Substitutions in a minibinder against a helix-turn-helix regulator

The binder covered a mostly helical surface of its target, a helix-turn-helix transcriptional regulator from Actinomycetes. A tryptophan, leucines, valines and threonines made up much of this surface, alongside several acidic side chains.

Target sequence: MSQPHRADSLPSPAADASPRPPERLWRELVGEQLRGIRQSRGDTLRDVADRASVSPQYLSEIERGFKEPSSEILAAIAASLDRTLLDLTTGVADRLEASGASTRGQVSLAA

Starting minibinder, 94 residues: SDDDEDDEDDEKKYKKIIKYLFDKGEDAIKKLLEKLPKSKVLAKVLYRIAAKYYREAKKKGPKDKNYKKSFLVLVLLAFFFPEYADKVMRLIAQ

Predicted complex (target, then binder):
């Protein structure tokens, strides 16, 4: 019987993830949404970048959360993925809810 | 919310338009932002209104019509005005 001294009294401190700045989280969620759509379509970076008139390197940086493109560039990328900016907005909002930023689980923003 | 009796200035004009467009839906606000994505006065007023509705709707619960709209408008604002992304993310995360 070798367990009762469980004194790992560290509760889940996940509520305080102070090292990540909020604007970095934003860029990462936007990039993840774009990458997810591109991969689900089977498009390459070059396919999407060519249609959106951006470089594949710039698109790769956006997908990884390293760049913060203008709304016009985001709309062009979304259009090359057969999505609107509003579709992109809805997808990012869903990712925010799934991350626990809002504790609402009842309302689907995907509809 | 009570109507203001003061003289209209640019901020009060935007406030009235944004409150009206909230009733029409987030697509109407998207169209406005597509026309004026560089207006800092518009972004400021939009944030204040959407944040107020979000806080109120959050207290009332997800059945409130303004919860979904204000949440989507706040995320949309961060797309058009990246300098607001920090404020929006902090508000949503509490």
């Amino acid at each position: 019987m070798s367990q009762p001294h469980r004194a790992d009294s560290l509760p889940s401190p996940a509520a305080d993830a102070s090292p990540r700045p909020p604007e970095r989280l934003w860029r990462e969620l936007v990039g993840e949404q774009l990458r997810g759509i591109r991969q689900s379509r089977g498009d390459t970076l070059r396919d999407v970048a060519d249609r959106a008139s951006v470089s594949p390197q710039y698109l790769s940086e956006i997908e990884r959360g390293f760049k913060e493109p203008s709304s016009e560039i985001l709309a062009a990328i979304a259009a090359s993925l057969d999505r609107t900016l509003l579709d992109l907005t809805t997808g990012v909002a869903d990712r925010l809810e799934a991350s626990g930023a809002s504790t609402r689980g009842q309302v689907s923003l995907a509809a | 919310s009570d109507d203001d009796e003061d003289d209209e200035d640019d901020e009060k004009k935007y406030k009235k338009i944004i409150k009206y467009l909230f009733d029409k839906g987030e697509d109407a606000i998207k169209k406005l932002l597509e026309k004026l994505p560089k207006s800092k006065v518009l972004a400021k007023v939009l944030y204040r209104i959407a944040a107020k509705y979000y806080r109120e709707a959050k207290k009332k619960g997800p059945k409130d019509k303004n919860y979904k709209k204000s949440f989507l408008v706040l995320v949309l604002l961060a797309f058009f005005f990246p300098e607001y992304a920090d404020k929006v993310m902090r508000l949503i995360a509490q």

All structures and outcomes here were computed, so each verdict reflected a prediction and none came from an experiment. Every step made two substitutions in the parent, meaning the best design up to that point, and was judged against it.

Step 1. E26R and P62D together were expected to reduce affinity. Binder Glu26, in helix 2, had only grazed target Leu86, and binder Pro62 lay in a loop without lasting target contact. The variant could not be placed reliably on the target, and the sparse original contacts did not explain why. The starting design remained the parent.

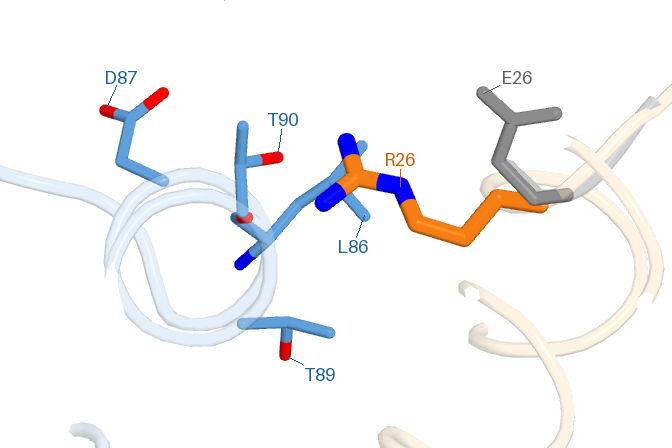
E26R, with the variant overlaid on the parent's pose, showing the old side chain in gray, the new in orange, and target Leu86, Asp87, Thr89 and Thr90 in blue. These views use one predicted model apiece and draw its polar contacts as dashes; the description keeps to bonds found in a majority of the models.

Step 2. E26P and K30M, both in helix 2, were expected to enhance affinity greatly. Binder Lys30 had rested against target Leu86, whereas Met30 reached both Leu85 and Leu86, plausibly because an uncharged, oily chain suited two leucines better. Binder Pro26 still only brushed Leu86, and binder Lys38 gained a hydrogen bond to target Ser71. Neither substitution could be credited alone, and both were carried forward.

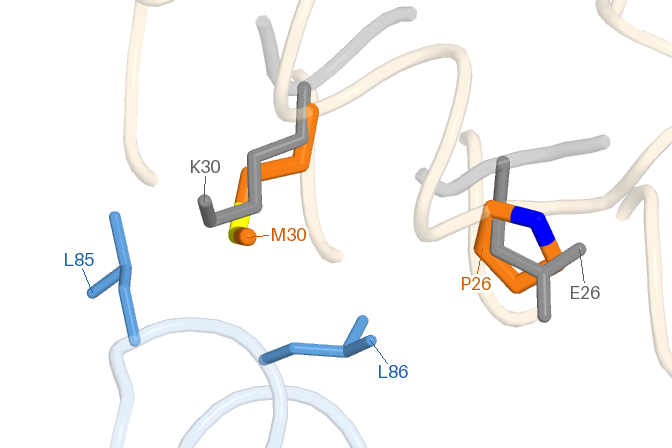
K30M and E26P beside target Leu85 and Leu86.

Step 3. With V75S in helix 4 and M89E in helix 5, a large reduction in affinity was expected. Binder Val75 had contacted target Trp26, Thr89, Val92 and Ala93, while binder Met89 had covered target Pro22, Leu25, Trp26 and Leu96. The variant had no dependable binding arrangement and was dropped. Burying a hydroxyl or a charge without a partner is costly, which probably made these polar replacements a poor match.

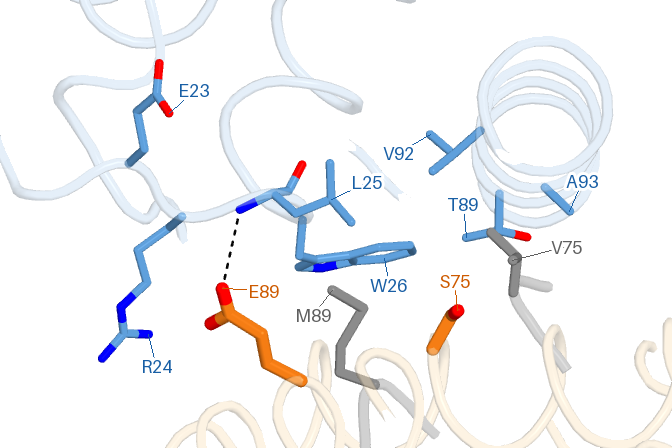
M89E and V75S near target Leu25, Trp26, Thr89 and Val92.

Step 4. Y67F and L72K, in helix 4, were expected to reduce affinity sharply. Binder position 67 lost its faint contact with target Glu97, while Lys72 settled against target Thr89 and Thr90, which leucine had only skimmed. Binder Val75 lost target Ala93, and binder Arg90 lost target Pro22. The added positive charge may have been unfavorable, but these modest changes hardly explained so large an effect. The parent was kept.

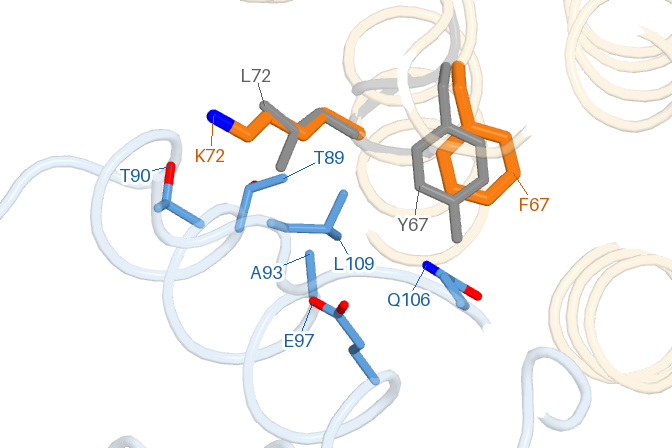
L72K and Y67F with target Thr89, Thr90, Ala93 and Glu97.

Step 5. D27E and K68R were expected to enhance affinity, and the variant became the parent. In helix 2, binder Glu27 lay against target Leu86 as aspartate had. In helix 4, binder Arg68 preserved lysine's salt bridges to target Asp94 and Glu97. Binder Pro26 also drew closer to Leu86. Longer reach with unchanged charge may have improved existing contacts, although neither substitution was tested alone.

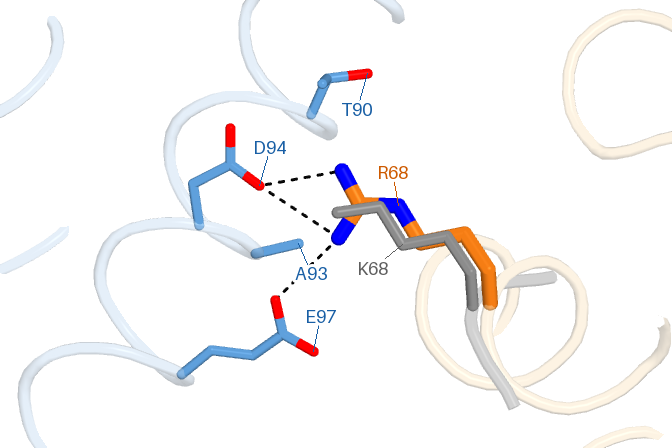
K68R facing target Asp94 and Glu97.

Step 6. V75M and F79M, in helix 4, left expected affinity about the same, so the parent stood. Binder Met75 kept target Trp26 but exchanged Thr89, Val92 and Ala93 for Leu96. Binder Met79 retained target Trp26, Val30, Leu88 and Thr89, giving up phenylalanine's contacts with Leu74, Leu85 and Val92. Other contacts were both gained and lost, suggesting that this patch could accommodate flexible side chains that stayed hydrophobic.

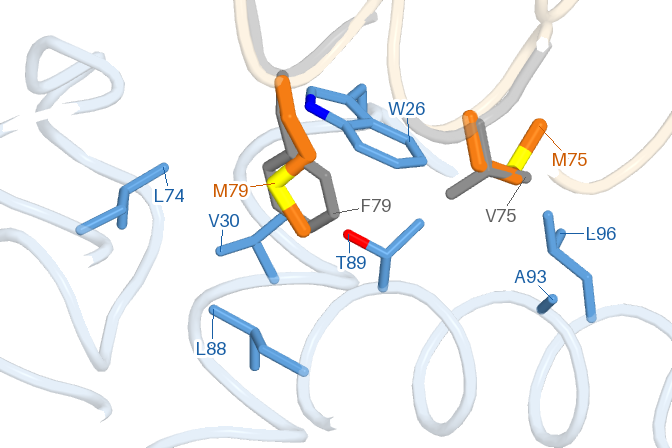
F79M and V75M among target Trp26, Val30, Leu88, Thr89 and Leu96.

Step 7. For V75N and L76F, the expectation was a steep loss of affinity. In the parent, these helix 4 neighbors both touched target Thr89, and Val75 also met target Trp26, Val92 and Ala93. No trustworthy placement emerged for the variant, which was discarded. A polar amide at position 75 may have been at fault, as suspected for serine, or the larger ring at 76 may have crowded the interface.

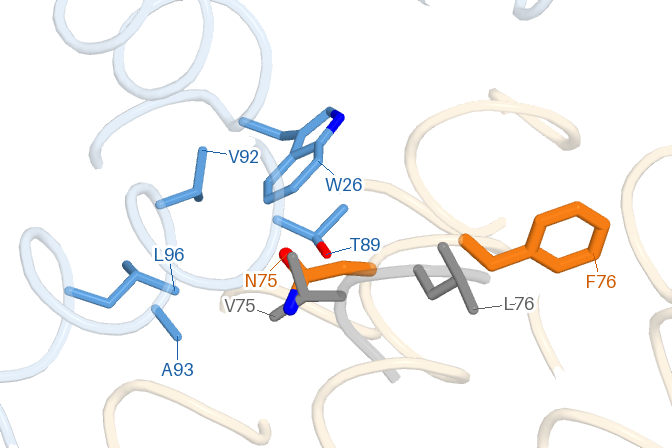
V75N and L76F near target Trp26, Thr89, Val92 and Ala93.

Step 8. L72I and L76V were expected to reduce affinity and were not retained. In helix 4, binder position 72 moved its contact from target Thr89 to Thr90, while Val76 stayed on Thr89. Binder Pro26 eased away from target Leu86. Both new side chains branch close to the backbone and favor helices less than leucine does, a possible reason for the decline.

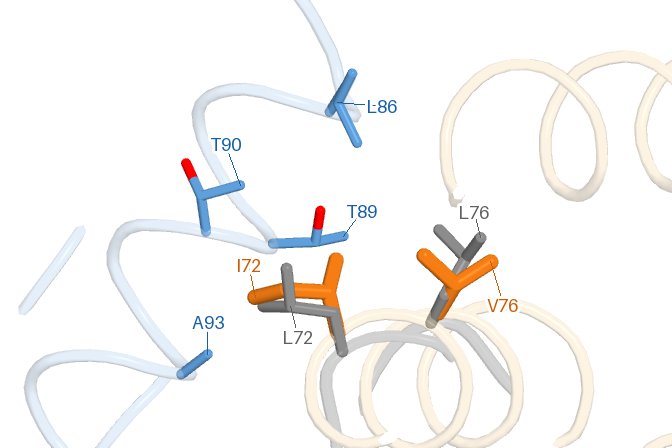
L72I and L76V opposite target Thr89 and Thr90.

Step 9. Reduced affinity was expected from R68E and A85E. Binder position 68 lost its salt bridges to target Asp94 and Glu97. In helix 5, binder Glu85 still touched target Trp26 but brought a negative charge close to the target's own Glu68. Binder Pro82 lost that glutamate, and binder Met89 lost target Leu25. Both new acids seemed ill suited to their acidic surroundings, and the parent stayed.

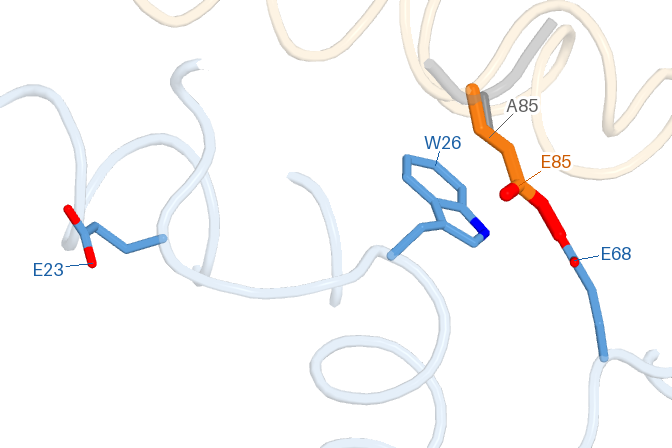
A85E with target Glu23, Trp26 and Glu68.

Step 10. M30L in helix 2 and F71L in helix 4 were expected to enhance affinity, and both passed into the parent. Binder Leu30 kept target Leu86 but no longer reached Leu85, while binder Leu71 kept target Ala93 and Glu97 but released Leu96. Binder Pro26 also loosened from Leu86. These losses did not explain the improvement, though leucine may have fitted the binder's helices more comfortably.

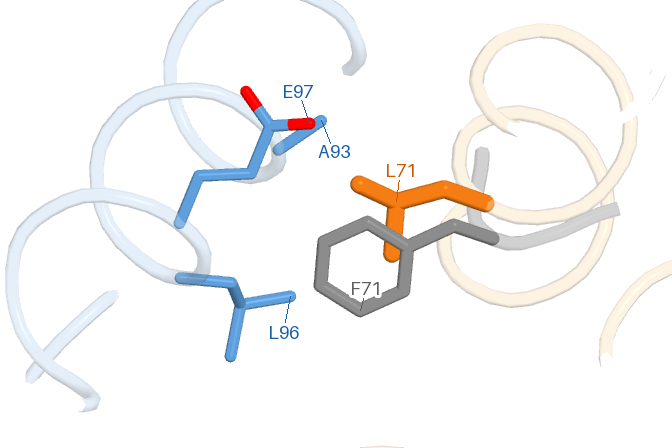
F71L beside target Ala93, Leu96 and Glu97.

Step 11. L76S and R90F were expected to reduce affinity severely, and both were set aside. Binder Ser76 scarcely reached target Thr89, where leucine had rested, and Phe90 in helix 5 lost arginine's contact with target Pro22. The binder shifted, gaining contacts with target Leu29 and Leu96 but losing those with Leu25 and Glu68, along with the hydrogen bond to Ser71. Either substitution could have removed a support for the original orientation.

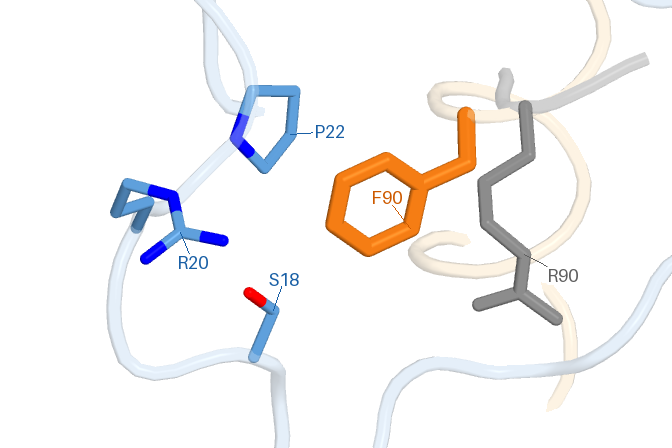
R90F near target Ser18, Arg20 and Pro22, with the parent overlaid on the variant's pose.

Step 12. Little change in affinity was expected from A78L and A93L. In helix 4, binder Leu78 met target Trp26 just as alanine had. In helix 5, binder position 93 traded target Leu109 for glancing contacts with Leu25 and Ser99. Elsewhere, binder Ala85 reached target Glu23 and binder Ile92 reached target Leu96. The extra bulk apparently fitted without net benefit, and the parent was retained.

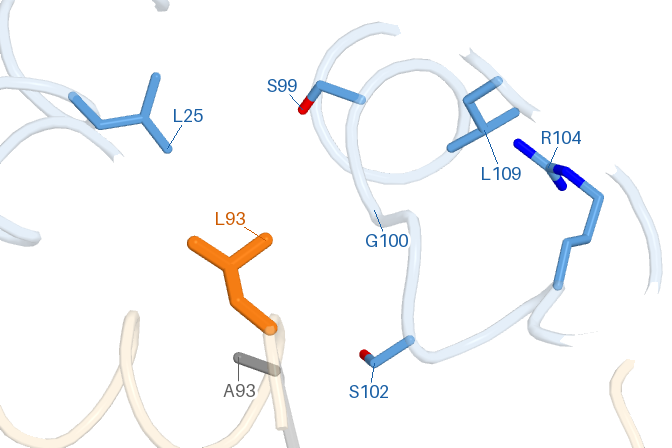
A93L with target Leu25, Ser99 and Leu109.

Step 13. L72K and F79W brought a large drop in expected affinity. Binder Lys72 kept target Thr89 and added a hydrogen bond to Thr90, while binder Trp79 held most of phenylalanine's contacts, exchanging target Val30 for Val92. Despite some gains elsewhere, binder Lys38 lost its hydrogen bond to target Ser71 and its salt bridge to Glu72, and binder Pro82 lost target Glu68. The bigger ring may have disturbed that edge, although L72K had also accompanied a large decline in step 4. Neither was kept.

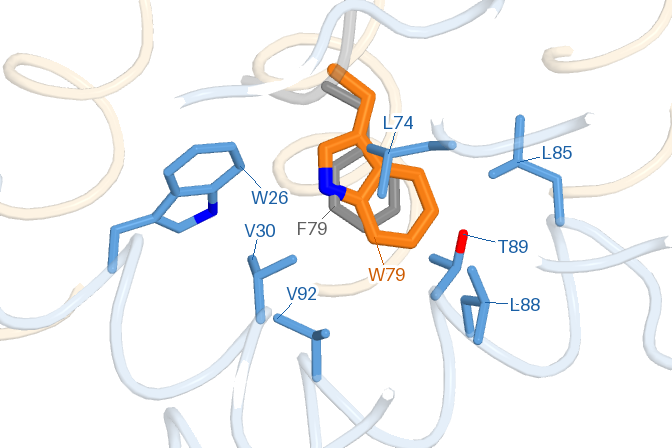
F79W among target Trp26, Val30, Leu74, Leu85 and Val92.

Step 14. L30Y and F80H were expected to reduce affinity, leaving the parent in place. Binder Tyr30 remained against target Leu86. In helix 4, binder His80 kept target Leu85 but lost Ser71. The binder also lost the Lys38 hydrogen bond to Ser71 and the Pro82 contact with target Glu68. A more polar ring at position 80 may have supported this region less well, though tyrosine could also have contributed.

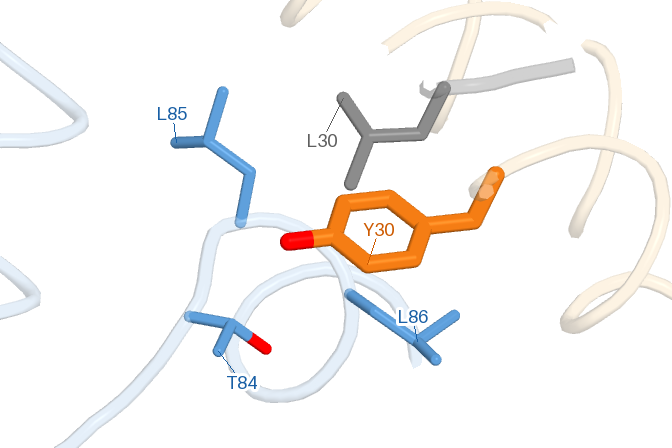
L30Y beside target Thr84, Leu85 and Leu86.

Step 15. D2E and R68K were expected to leave affinity essentially unchanged and were not adopted. Binder position 2, in helix 1, had no persistent target contact with either acid. Binder Lys68 maintained the salt bridges to target Asp94 and Glu97, and binder Leu72 gained target Thr90. Positive charge thus seemed to matter more than which residue supplied it, a caution against crediting step 5 to arginine alone.

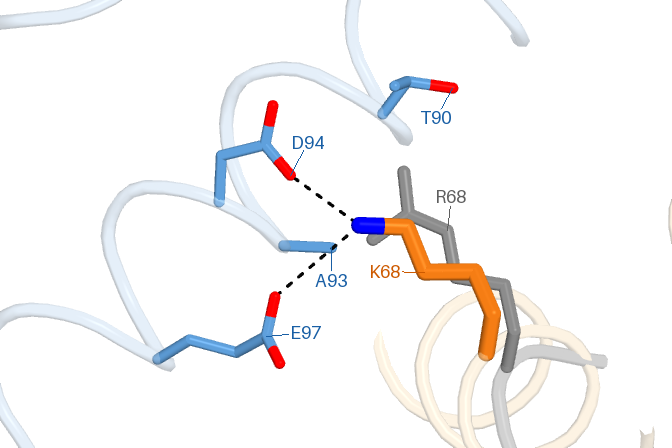
R68K opposite target Asp94 and Glu97.

Step 16. With L71M and L72E, expected affinity was comparable to that of the parent, which stayed. Binder Met71 added target Leu96 to Ala93 and Glu97, and binder Glu72 kept leucine's contact with target Thr89. Binder Arg68 gained a hydrogen bond to the backbone of target Thr90 and a contact with target Ala93, which binder Val75 lost. Position 72 therefore appeared able to hold a negative charge, at least alongside Met71.

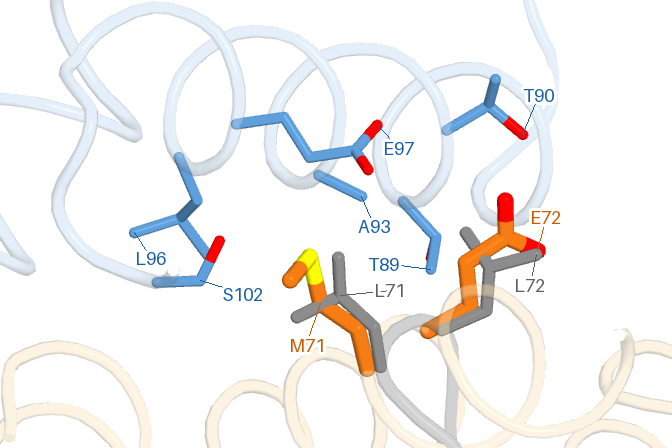
L71M and L72E with target Thr89, Ala93, Leu96 and Glu97.

The best design overall came from step 10 and carried E26P, D27E, K30L, K68R and F71L. Its interface was predicted with confidence, and its expected affinity was far higher than that of the start.

Final sequence: SDDDEDDEDDEKKYKKIIKYLFDKGPEAILKLLEKLPKSKVLAKVLYRIAAKYYREAKKKGPKDKNYRKSLLVLVLLAFFFPEYADKVMRLIAQ

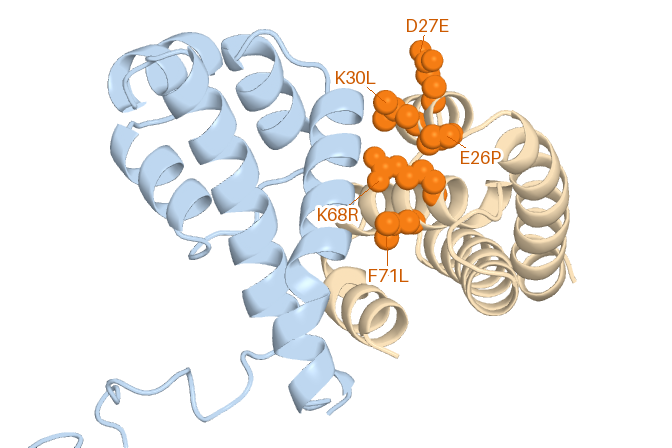
The final complex, with the target in pale blue, the binder in pale orange and side chains that differ from the start as orange spheres.

The predictions favored a hydrophobic center built on binder helices 4 and 5. Binder Val75, Phe79 and Met89 covered target Trp26 and its nonpolar neighbors, supported by Leu76 on target Thr89 and Phe80 on target Ser71 and Leu85. Around this center, the best design placed Leu30 against target Leu86 and Leu71 against target Ala93 and Glu97. Basic residues suited the acidic edges: arginine or lysine at binder position 68 for target Asp94 and Glu97, and binder Lys38 for target Glu72 and neighboring Ser71.

Because substitutions came in pairs, rules for single binder positions remained inferences. The predictions tolerated methionine at 75 and 79 and leucine at 78. They disfavored variants with polar residues at 75, 76, 80 or 89, acids at 68 and 85, lysine at 72, or bulkier aromatic side chains at 76 and 79. Overall, they favored nonpolar side chains of fitting size in the center and complementary charges at the rim.